Scientist: The target is a serine aminopeptidase domain-containing protein from Marinococcus halophilus, possibly just one domain of it: MITIENQTIADIPSLHIFKQADKLHPQPTVLFWHGLGSSKEQNLSFAYYLAEKGIRVVLPDALYHGERAGDIDAGRRTYAFWDIVMQAVNETQSLVNEMTTYKWIDSGRIYVSGTSMGGIISCGALKSFEWIQGA

The starting binder is a nanobody: QVQLQESGGGLVQAGGSLRLSCAASGSVSSILVWGWYRQAPGKQREFVAISSSEGTHYAGSVKGRFTISRDNAKNTVYLQMNSLEPEDTAVYYCNVFSLLGDYWGQGTQVTVSA

Folding the sequences together gives this model.
């Protein structure tokens, strides 16, 4: 059975997808950033597939997206693209720092990935963090 | 490529039922996960139901009222929606995850009147 939970991690609204039987067991974990103009829900079917294979997935909302959208319109969000990327790179560190305090996270196997904008965020995070296993 | 076409939306009174369909075409043998999502005006998209070969999962707000099902011969996924309420009003989107990528339909409107 797969569980999909809303979970705030490092004050960032996120989805946590995992196999229920492994709830309290350390697992490899993927932190996955969505693309510009979408939200943490965009890649949930992919995350569900990974969870069926025994991989925990964390899907955060980027600045100005999803639960963090506020009143911003699409044009202003696009104009803020690099601000969003830079914030998410910094927030990747915050997310991972909090996740490594959880007993059910395997701190040696945390991976960062994403699509489009999320891919750029992942590459930025890879260059910024000495412990990331890959992006 | 996978193309998705939703149908079955419309206007229905509270307490009523609708059945949505999503027909997949193209590289359909590569599809691994099917899903239904919805988005009300001014709100974020939320998941409704997900189906794979290993099982199904529902959002808490629809559990017991909605049922996802598949007809593999027709490469079609369905969402049976019962006991509809005005808060179910949204555009409903079909989604698939495949080995070739993640694909979305254009959506079908569901409107539930009081």
């Amino acid at each position: 059975m797969i569980t999909i939970e809303n979970q705030t991690i490092a004050d960032i609204p996120s989805l946590h997808i995992f196999k229920q039987a492994d709830k309290l067991h350390p697992q490899p974990t993927v932190l996955f950033w969505h693309g510009l103009g979408s939200s943490k829900e965009q890649n949930l079917s992919f995350a569900y597939y990974l969870a069926e294979k025994g991989i925990r997935v964390v899907l955060p909302d980027a600045l100005y997206h999803g639960e963090r959208a506020g009143d911003i319109d699409a044009g202003r969000r696009t104009y803020a693209f690099w601000d969003i990327v830079m914030q998410a790179v910094n927030e990747t560190q915050s997310l991972v720092n909090e996740m490594t305090t959880y007993k059910w996270i395997d701190s040696g196997r945390i991976y960062v990935s994403g699509t489009s904008m999320g891919g750029i965020i992942s590459c930025g995070a890879l260059k910024s963090f000495e412990w990331i296993q890959g992006a | 490529q996978v193309q998705l076409q939703e149908s079955g939306g419309g206007l229905v009174q509270a307490g009523g039922s609708l059945r949505l369909s999503c027909a997949a075409s193209g590289s359909v043998s590569s599809i691994l996960v099917w899903g239904w999502y919805r988005q009300a005006p001014g709100k974020q998209r939320e998941f409704v139901a997900i189906s794979s070969s290993e099982g199904t999962h529902y959002a808490g707000s629809v559990k017991g009222r909605f049922t996802i099902s598949r007809d593999n011969a027709k490469n079609t996924v369905y969402l049976q929606m019962n006991s509809l309420e005005p808060e179910d009003t949204a555009v409903y989107y079909c989604n698939v995850f495949s080995l070739l990528g993640d694909y979305w339909g254009q959506g079908t409107q569901v409107t539930v009147s009081a």

Where does it sit?

Colleague: Mainly on the target's helical stretch from Gln42 to Glu52, with the strand around Ile2 and Ile4 alongside. Numbering is sequential along each chain, not by an antibody scheme. All structures and outcomes here are computed predictions, not measurements.

Scientist: The first round is T56S/N95S. The binder's Thr56, in CDR2, grazes target Tyr48, and Asn95, in CDR3, hydrogen-bonds to target Ser45. What happens?

Colleague: The predicted effect is negative. Ser56 keeps its light touch, but Ser95 loses the hydrogen bond, probably because it is too short.

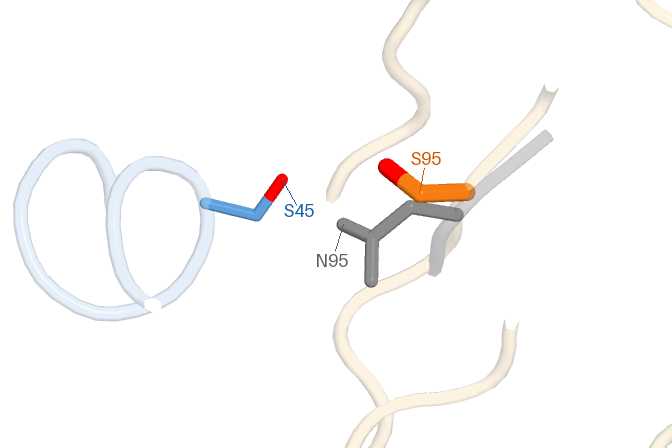
N95S beside target Ser45, with the old side chain gray, the new one orange and target residues blue. In every panel, a dashed line is a polar contact in that particular model; only those that persist from model to model count as bonds in the text.

Scientist: And G55P/H57F, in CDR2? Gly55 brushes target Tyr48, while His57 hydrogen-bonds to the target's Ile2 backbone and rests on Ile4 and Tyr48.

Colleague: That is predicted to bind far more weakly, with no reliable placement. Phenylalanine cannot make that hydrogen bond, and proline may strain the loop.

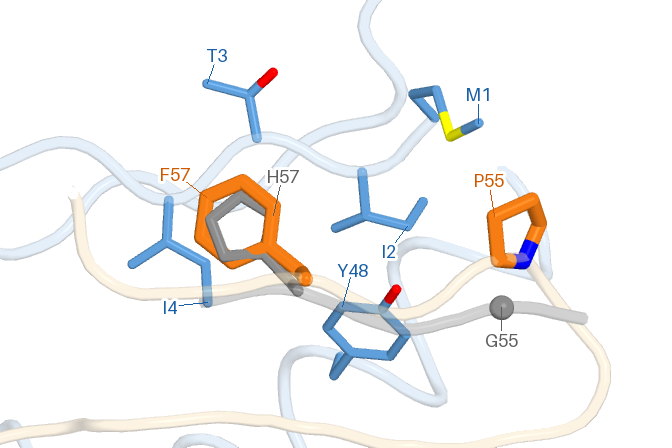
H57F and G55P near target Ile2, Ile4 and Tyr48.

Scientist: What about S98D/D102E, in CDR3? Ser98 has no lasting contact, and Asp102 skims target Gln42 and Asn43.

Colleague: Predicted binding is essentially unchanged. Asp98 stays unengaged. The longer Glu102 meets the target's Asn43 and Phe46 and hydrogen-bonds to the Ser45 and Phe46 backbone, while binder Leu99 settles on target Tyr49. Why this brings no gain is unclear.

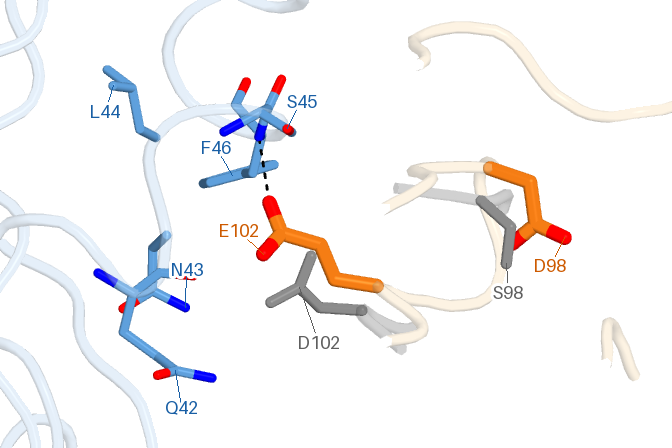
D102E and S98D with target Gln42 through Phe46.

Scientist: Next is G55A/F97D/D102E. Gly55 and Asp102 touch only lightly, while CDR3's Phe97 lies against target Ser45, Phe46 and Tyr49.

Colleague: The predicted effect is strongly negative, and the complex becomes uncertain. A charge replacing a ring on that aromatic patch is a plausible cause, though not isolated.

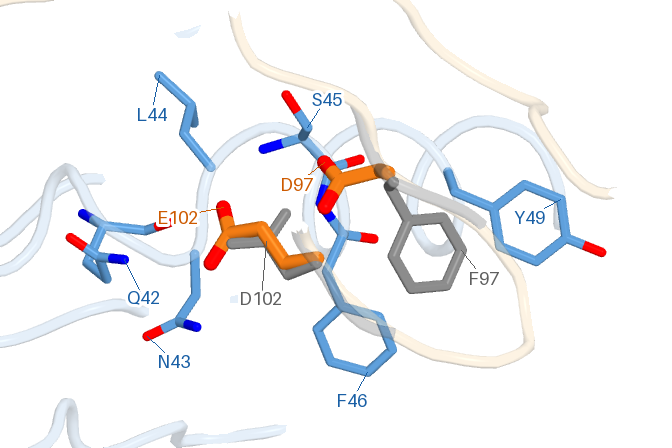
F97D and D102E laid onto the earlier pose, near target Asn43, Phe46 and Tyr49.

Scientist: How does I50V/E54D/F97V fare? In CDR2, Ile50 contacts target Leu44 and Tyr48, and Glu54 sits against target Glu52. Phe97 covers the aromatic patch.

Colleague: It is predicted to bind much more weakly, without a trustworthy pose. The valines may leave gaps, and aspartate keeps a negative charge facing the target's glutamate.

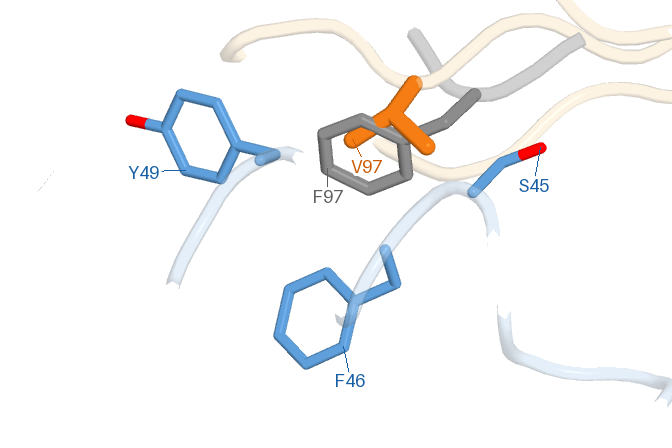
F97V with target Ser45, Phe46 and Tyr49.

Scientist: Then E54T/H57N? Glu54 is near the like-charged target Glu52, and His57 bridges target Ile2, Ile4 and Tyr48.

Colleague: The predicted effect is positive, making this the running best. Thr54 hydrogen-bonds to target Glu52, and Asn57 keeps histidine's contacts, though the binder's framework Tyr37 loses its bond to the target's Ser45 backbone. Replacing repulsion with a hydrogen bond likely helps, but neither edit appears alone.

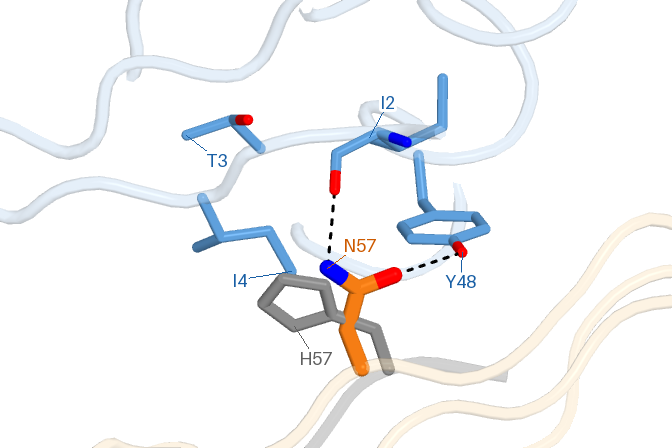
H57N with target Ile2, Ile4 and Tyr48.

Scientist: On that design, V33I/G55N/D102E? CDR1's Val33 touches target Ser45 and Tyr49. Gly55 grazes target Tyr48, and Asp102 target Gln42, Asn43 and Ser45.

Colleague: The predicted effect is neutral, so nothing carries forward. Ile33 adds target Tyr48, Asn55 meets target Ile2 and Tyr48 and hydrogen-bonds to Glu52, and Glu102 leans on target Asn43. More contact need not mean tighter predicted binding.

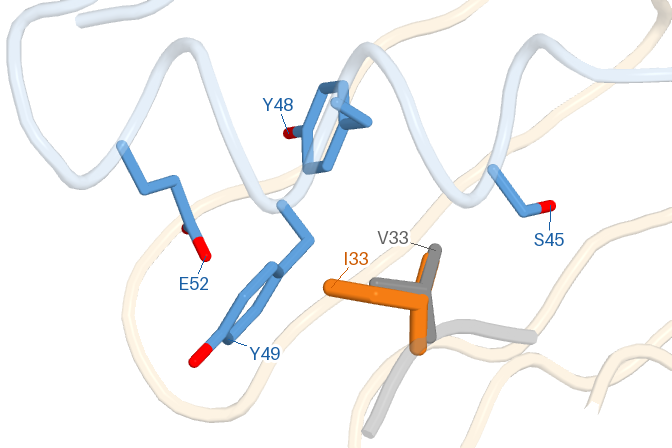
V33I among target Ser45, Tyr48, Tyr49 and Glu52.

Scientist: And just V33I/G55N, replacing the same valine and glycine?

Colleague: This is predicted to bind more weakly than the running best. Ile33 makes the same contacts, and Asn55 still bonds to target Glu52 but misses Ile2. Only D102E separates these two rounds, so it appears to offset a cost that the contacts leave unexplained.

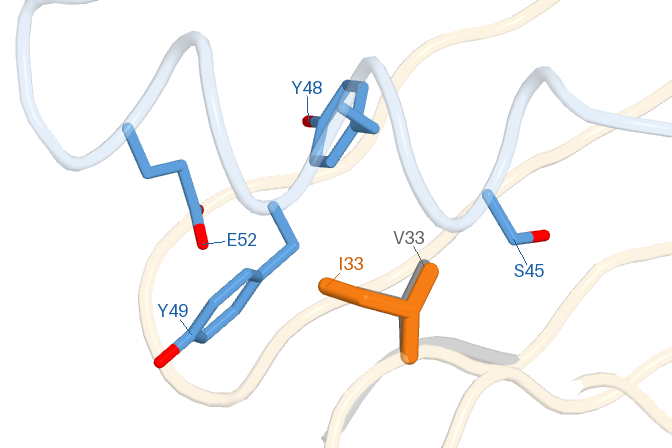
V33I with target Ser45, Tyr48, Tyr49 and Glu52.

Scientist: What of S52L/T54M/G55Y? The binder's Ser52 and Thr54 both hydrogen-bond to target Glu52, with Gly55 beside target Tyr48.

Colleague: Predicted binding is far weaker, and no dependable pose emerges. Bulky residues probably crowd the loop while depriving that glutamate of its partners.

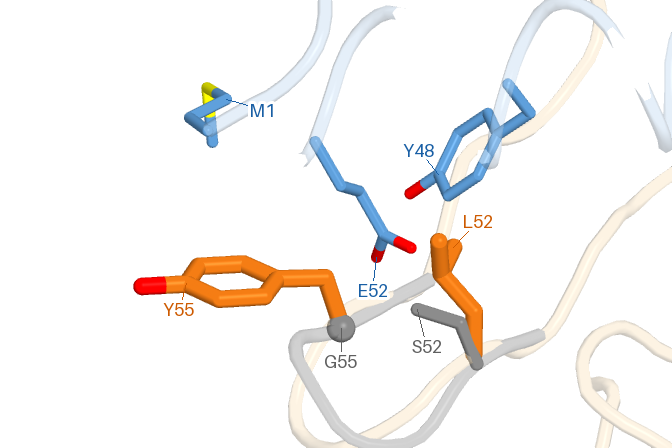
S52L and G55Y laid onto the earlier pose, near target Met1, Tyr48 and Glu52.

Scientist: Now I50F/G55D. Ile50 rests on target Leu44 and Tyr48, and Gly55 just reaches Tyr48.

Colleague: The predicted effect is strongly negative. Phe50 adds target Ile4 and Ser45, while Asp55 only skims target Met1, Ile2, Tyr48 and Glu52. The ring may be too large, or the aspartate may repel Glu52.

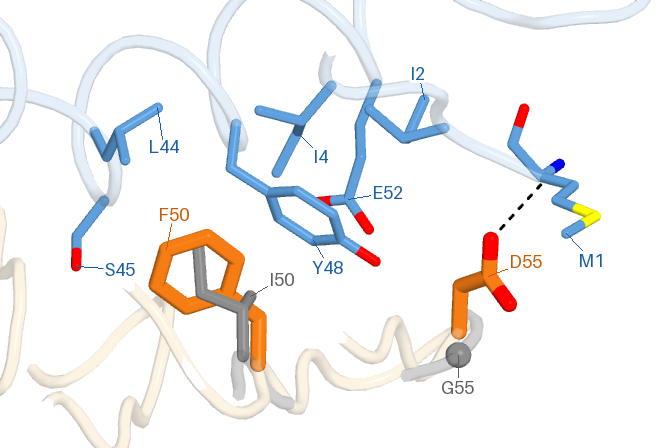
I50F and G55D with target Ile4, Leu44, Tyr48 and Glu52.

Scientist: N57T/F97L? Asn57 bonds to the target's Ile2 backbone, and Phe97 sits on target Ser45, Phe46 and Tyr49.

Colleague: The variant is predicted to bind far more weakly, its placement unresolved. Threonine may not reach the strand, and leucine, although hydrophobic, lacks a flat ring.

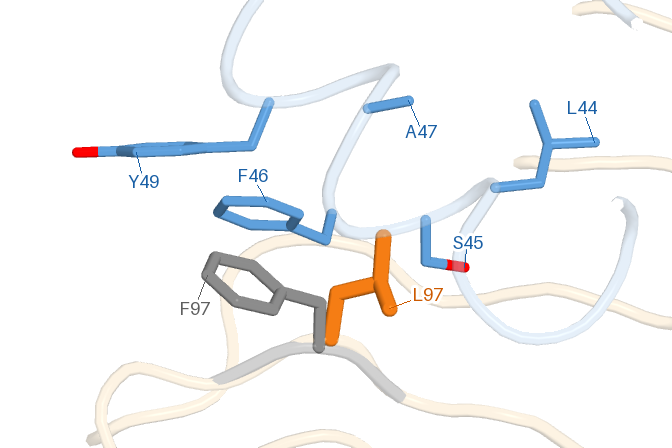
F97L laid onto the earlier pose, near target Ser45, Phe46 and Tyr49.

Scientist: How about N57L/N95Q? These asparagines hydrogen-bond to the target's Ile2 backbone and Ser45, respectively.

Colleague: Here the predicted effect is negative. Leu57 still touches target Ile4 and Tyr48 but loses the hydrogen bond. Gln95 keeps its bond, yet framework Tyr37 and Trp104 stop resting on target Leu44 and Gln42, perhaps because the longer side chain shifts the binder.

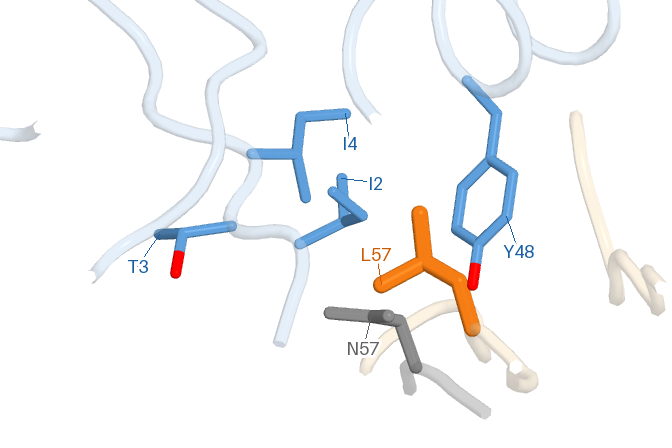
N57L with target Ile2, Ile4 and Tyr48.

Scientist: And I50L/N95T/D102N? Ile50 contacts target Leu44 and Tyr48, Asn95 bonds to target Ser45, and Asp102 lightly touches that end of the helix.

Colleague: Much weaker binding is predicted, with no credible pose. Altered branching at binder positions 50 and 95 could spoil the fit, but the edits cannot be separated.

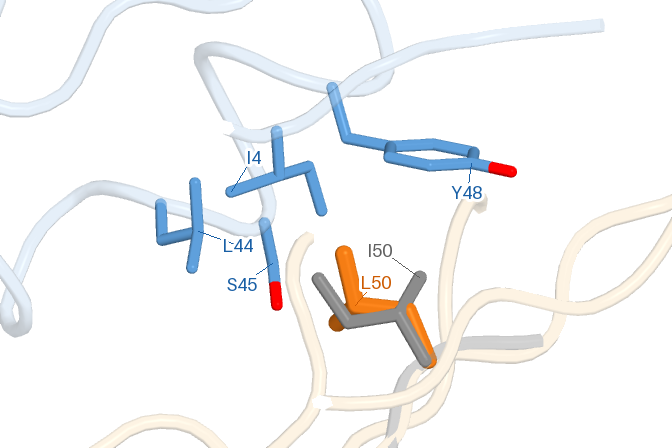
I50L laid onto the earlier pose, near target Ile4, Leu44 and Tyr48.

Scientist: V33N/T54R comes next. Val33 lies on target Ser45 and Tyr49, and Thr54 bonds to target Glu52.

Colleague: The predicted effect is sharply negative, leaving the placement uncertain. Arginine might pair with glutamate, but it may be too long here, or asparagine may suit the tyrosine surface poorly.

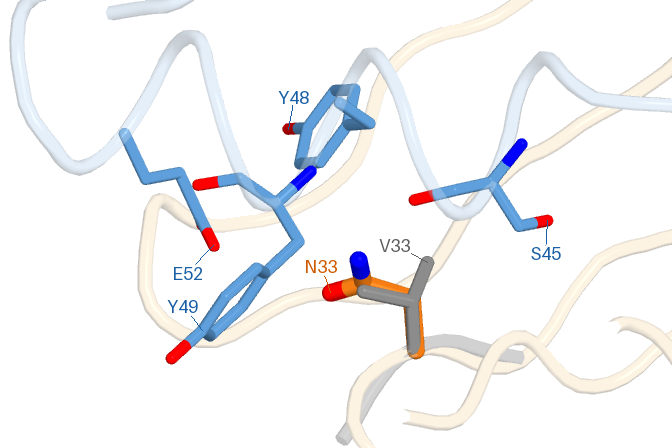
V33N laid onto the earlier pose, near target Ser45, Tyr48 and Tyr49.

Scientist: What does S52A/T56S do? Binder Ser52 bonds to target Glu52, and Thr56 brushes target Tyr48.

Colleague: It is predicted to bind about as well, so the running best stays. Ala52 rests on target Tyr48, Ser56 still brushes it, and the binder's Thr54 backbone now bonds to target Glu52, possibly replacing the lost hydroxyl. This also points to N95S as the first round's liability.

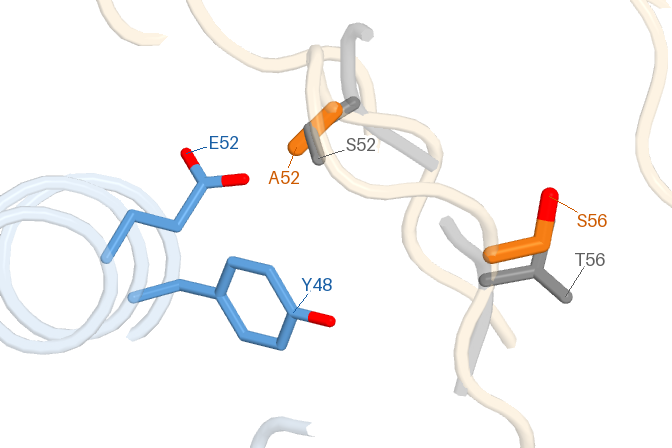
S52A and T56S with target Tyr48 and Glu52.

Scientist: And S52P/F97R, replacing the serine bonded to target Glu52 and the ring on target Phe46 and Tyr49?

Colleague: It is predicted to bind much more weakly, with no settled pose. Proline may distort CDR2, and arginine brings charge to the aromatic patch.

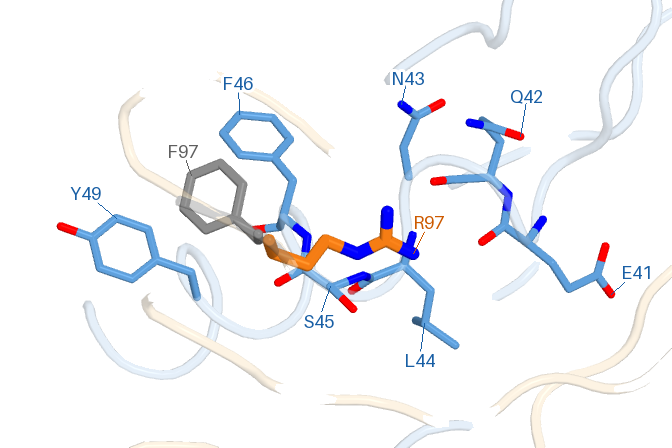
F97R laid onto the earlier pose, near target Ser45, Phe46 and Tyr49.

Scientist: Then S30D/G55N/D102E? CDR1's Ser30 has no steady contact, while Gly55 grazes target Tyr48 and Asp102 target Gln42, Asn43 and Ser45.

Colleague: This is predicted to bind more tightly and becomes the running best. Asn55 touches target Ile2 and hydrogen-bonds to target Glu52 and, through its backbone, Tyr48. Glu102 bonds to target Asn43 and the Ser45 and Phe46 backbone, plausibly capping the helix's start. Asp30 makes no steady contact. The neutral seventh round shared G55N/D102E, so keeping Val33, adding Asp30, or both may matter.

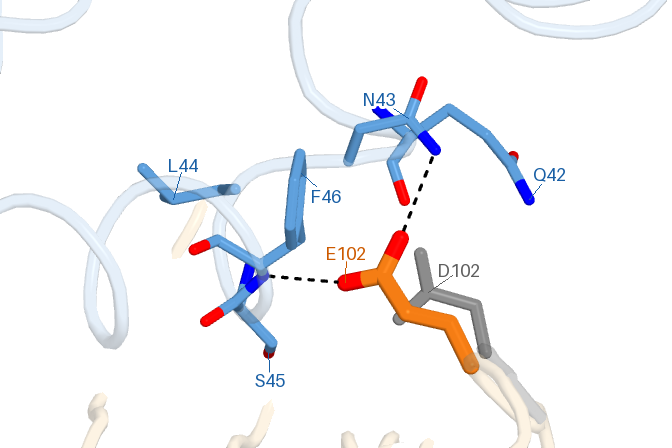
D102E with target Gln42 through Phe46.

Scientist: Which design is best overall?

Colleague: That one, carrying S30D/E54T/G55N/H57N/D102E. It has a confidently modelled interface and is predicted to bind far more tightly than the start: QVQLQESGGGLVQAGGSLRLSCAASGSVSDILVWGWYRQAPGKQREFVAISSSTNTNYAGSVKGRFTISRDNAKNTVYLQMNSLEPEDTAVYYCNVFSLLGEYWGQGTQVTVSA

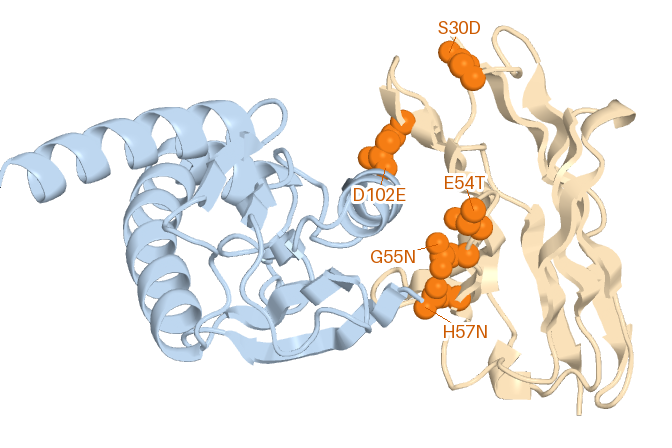
The final complex, target pale blue and binder pale orange, with changed side chains as orange spheres.

Scientist: So what does this target want?

Colleague: The predictions favor hydrophobic cover over its Leu44, Phe46, Tyr48 and Tyr49, from the binder's Val33, Ile50 and aromatic Phe97, supported by framework Tyr37 and Phe47. Around that, they favor well-sized polar groups: Asn95 for target Ser45, Asn57 for the target's Ile2 backbone, neutral Thr54 and Asn55 for target Glu52, and Glu102 for the helix's start. Binder position 52 tolerates serine or alanine.

They disfavor negative charge facing target Glu52, bulk or proline in CDR2, and replacing the binder's Ile50, Asn95 or Phe97, though every such edit came with others.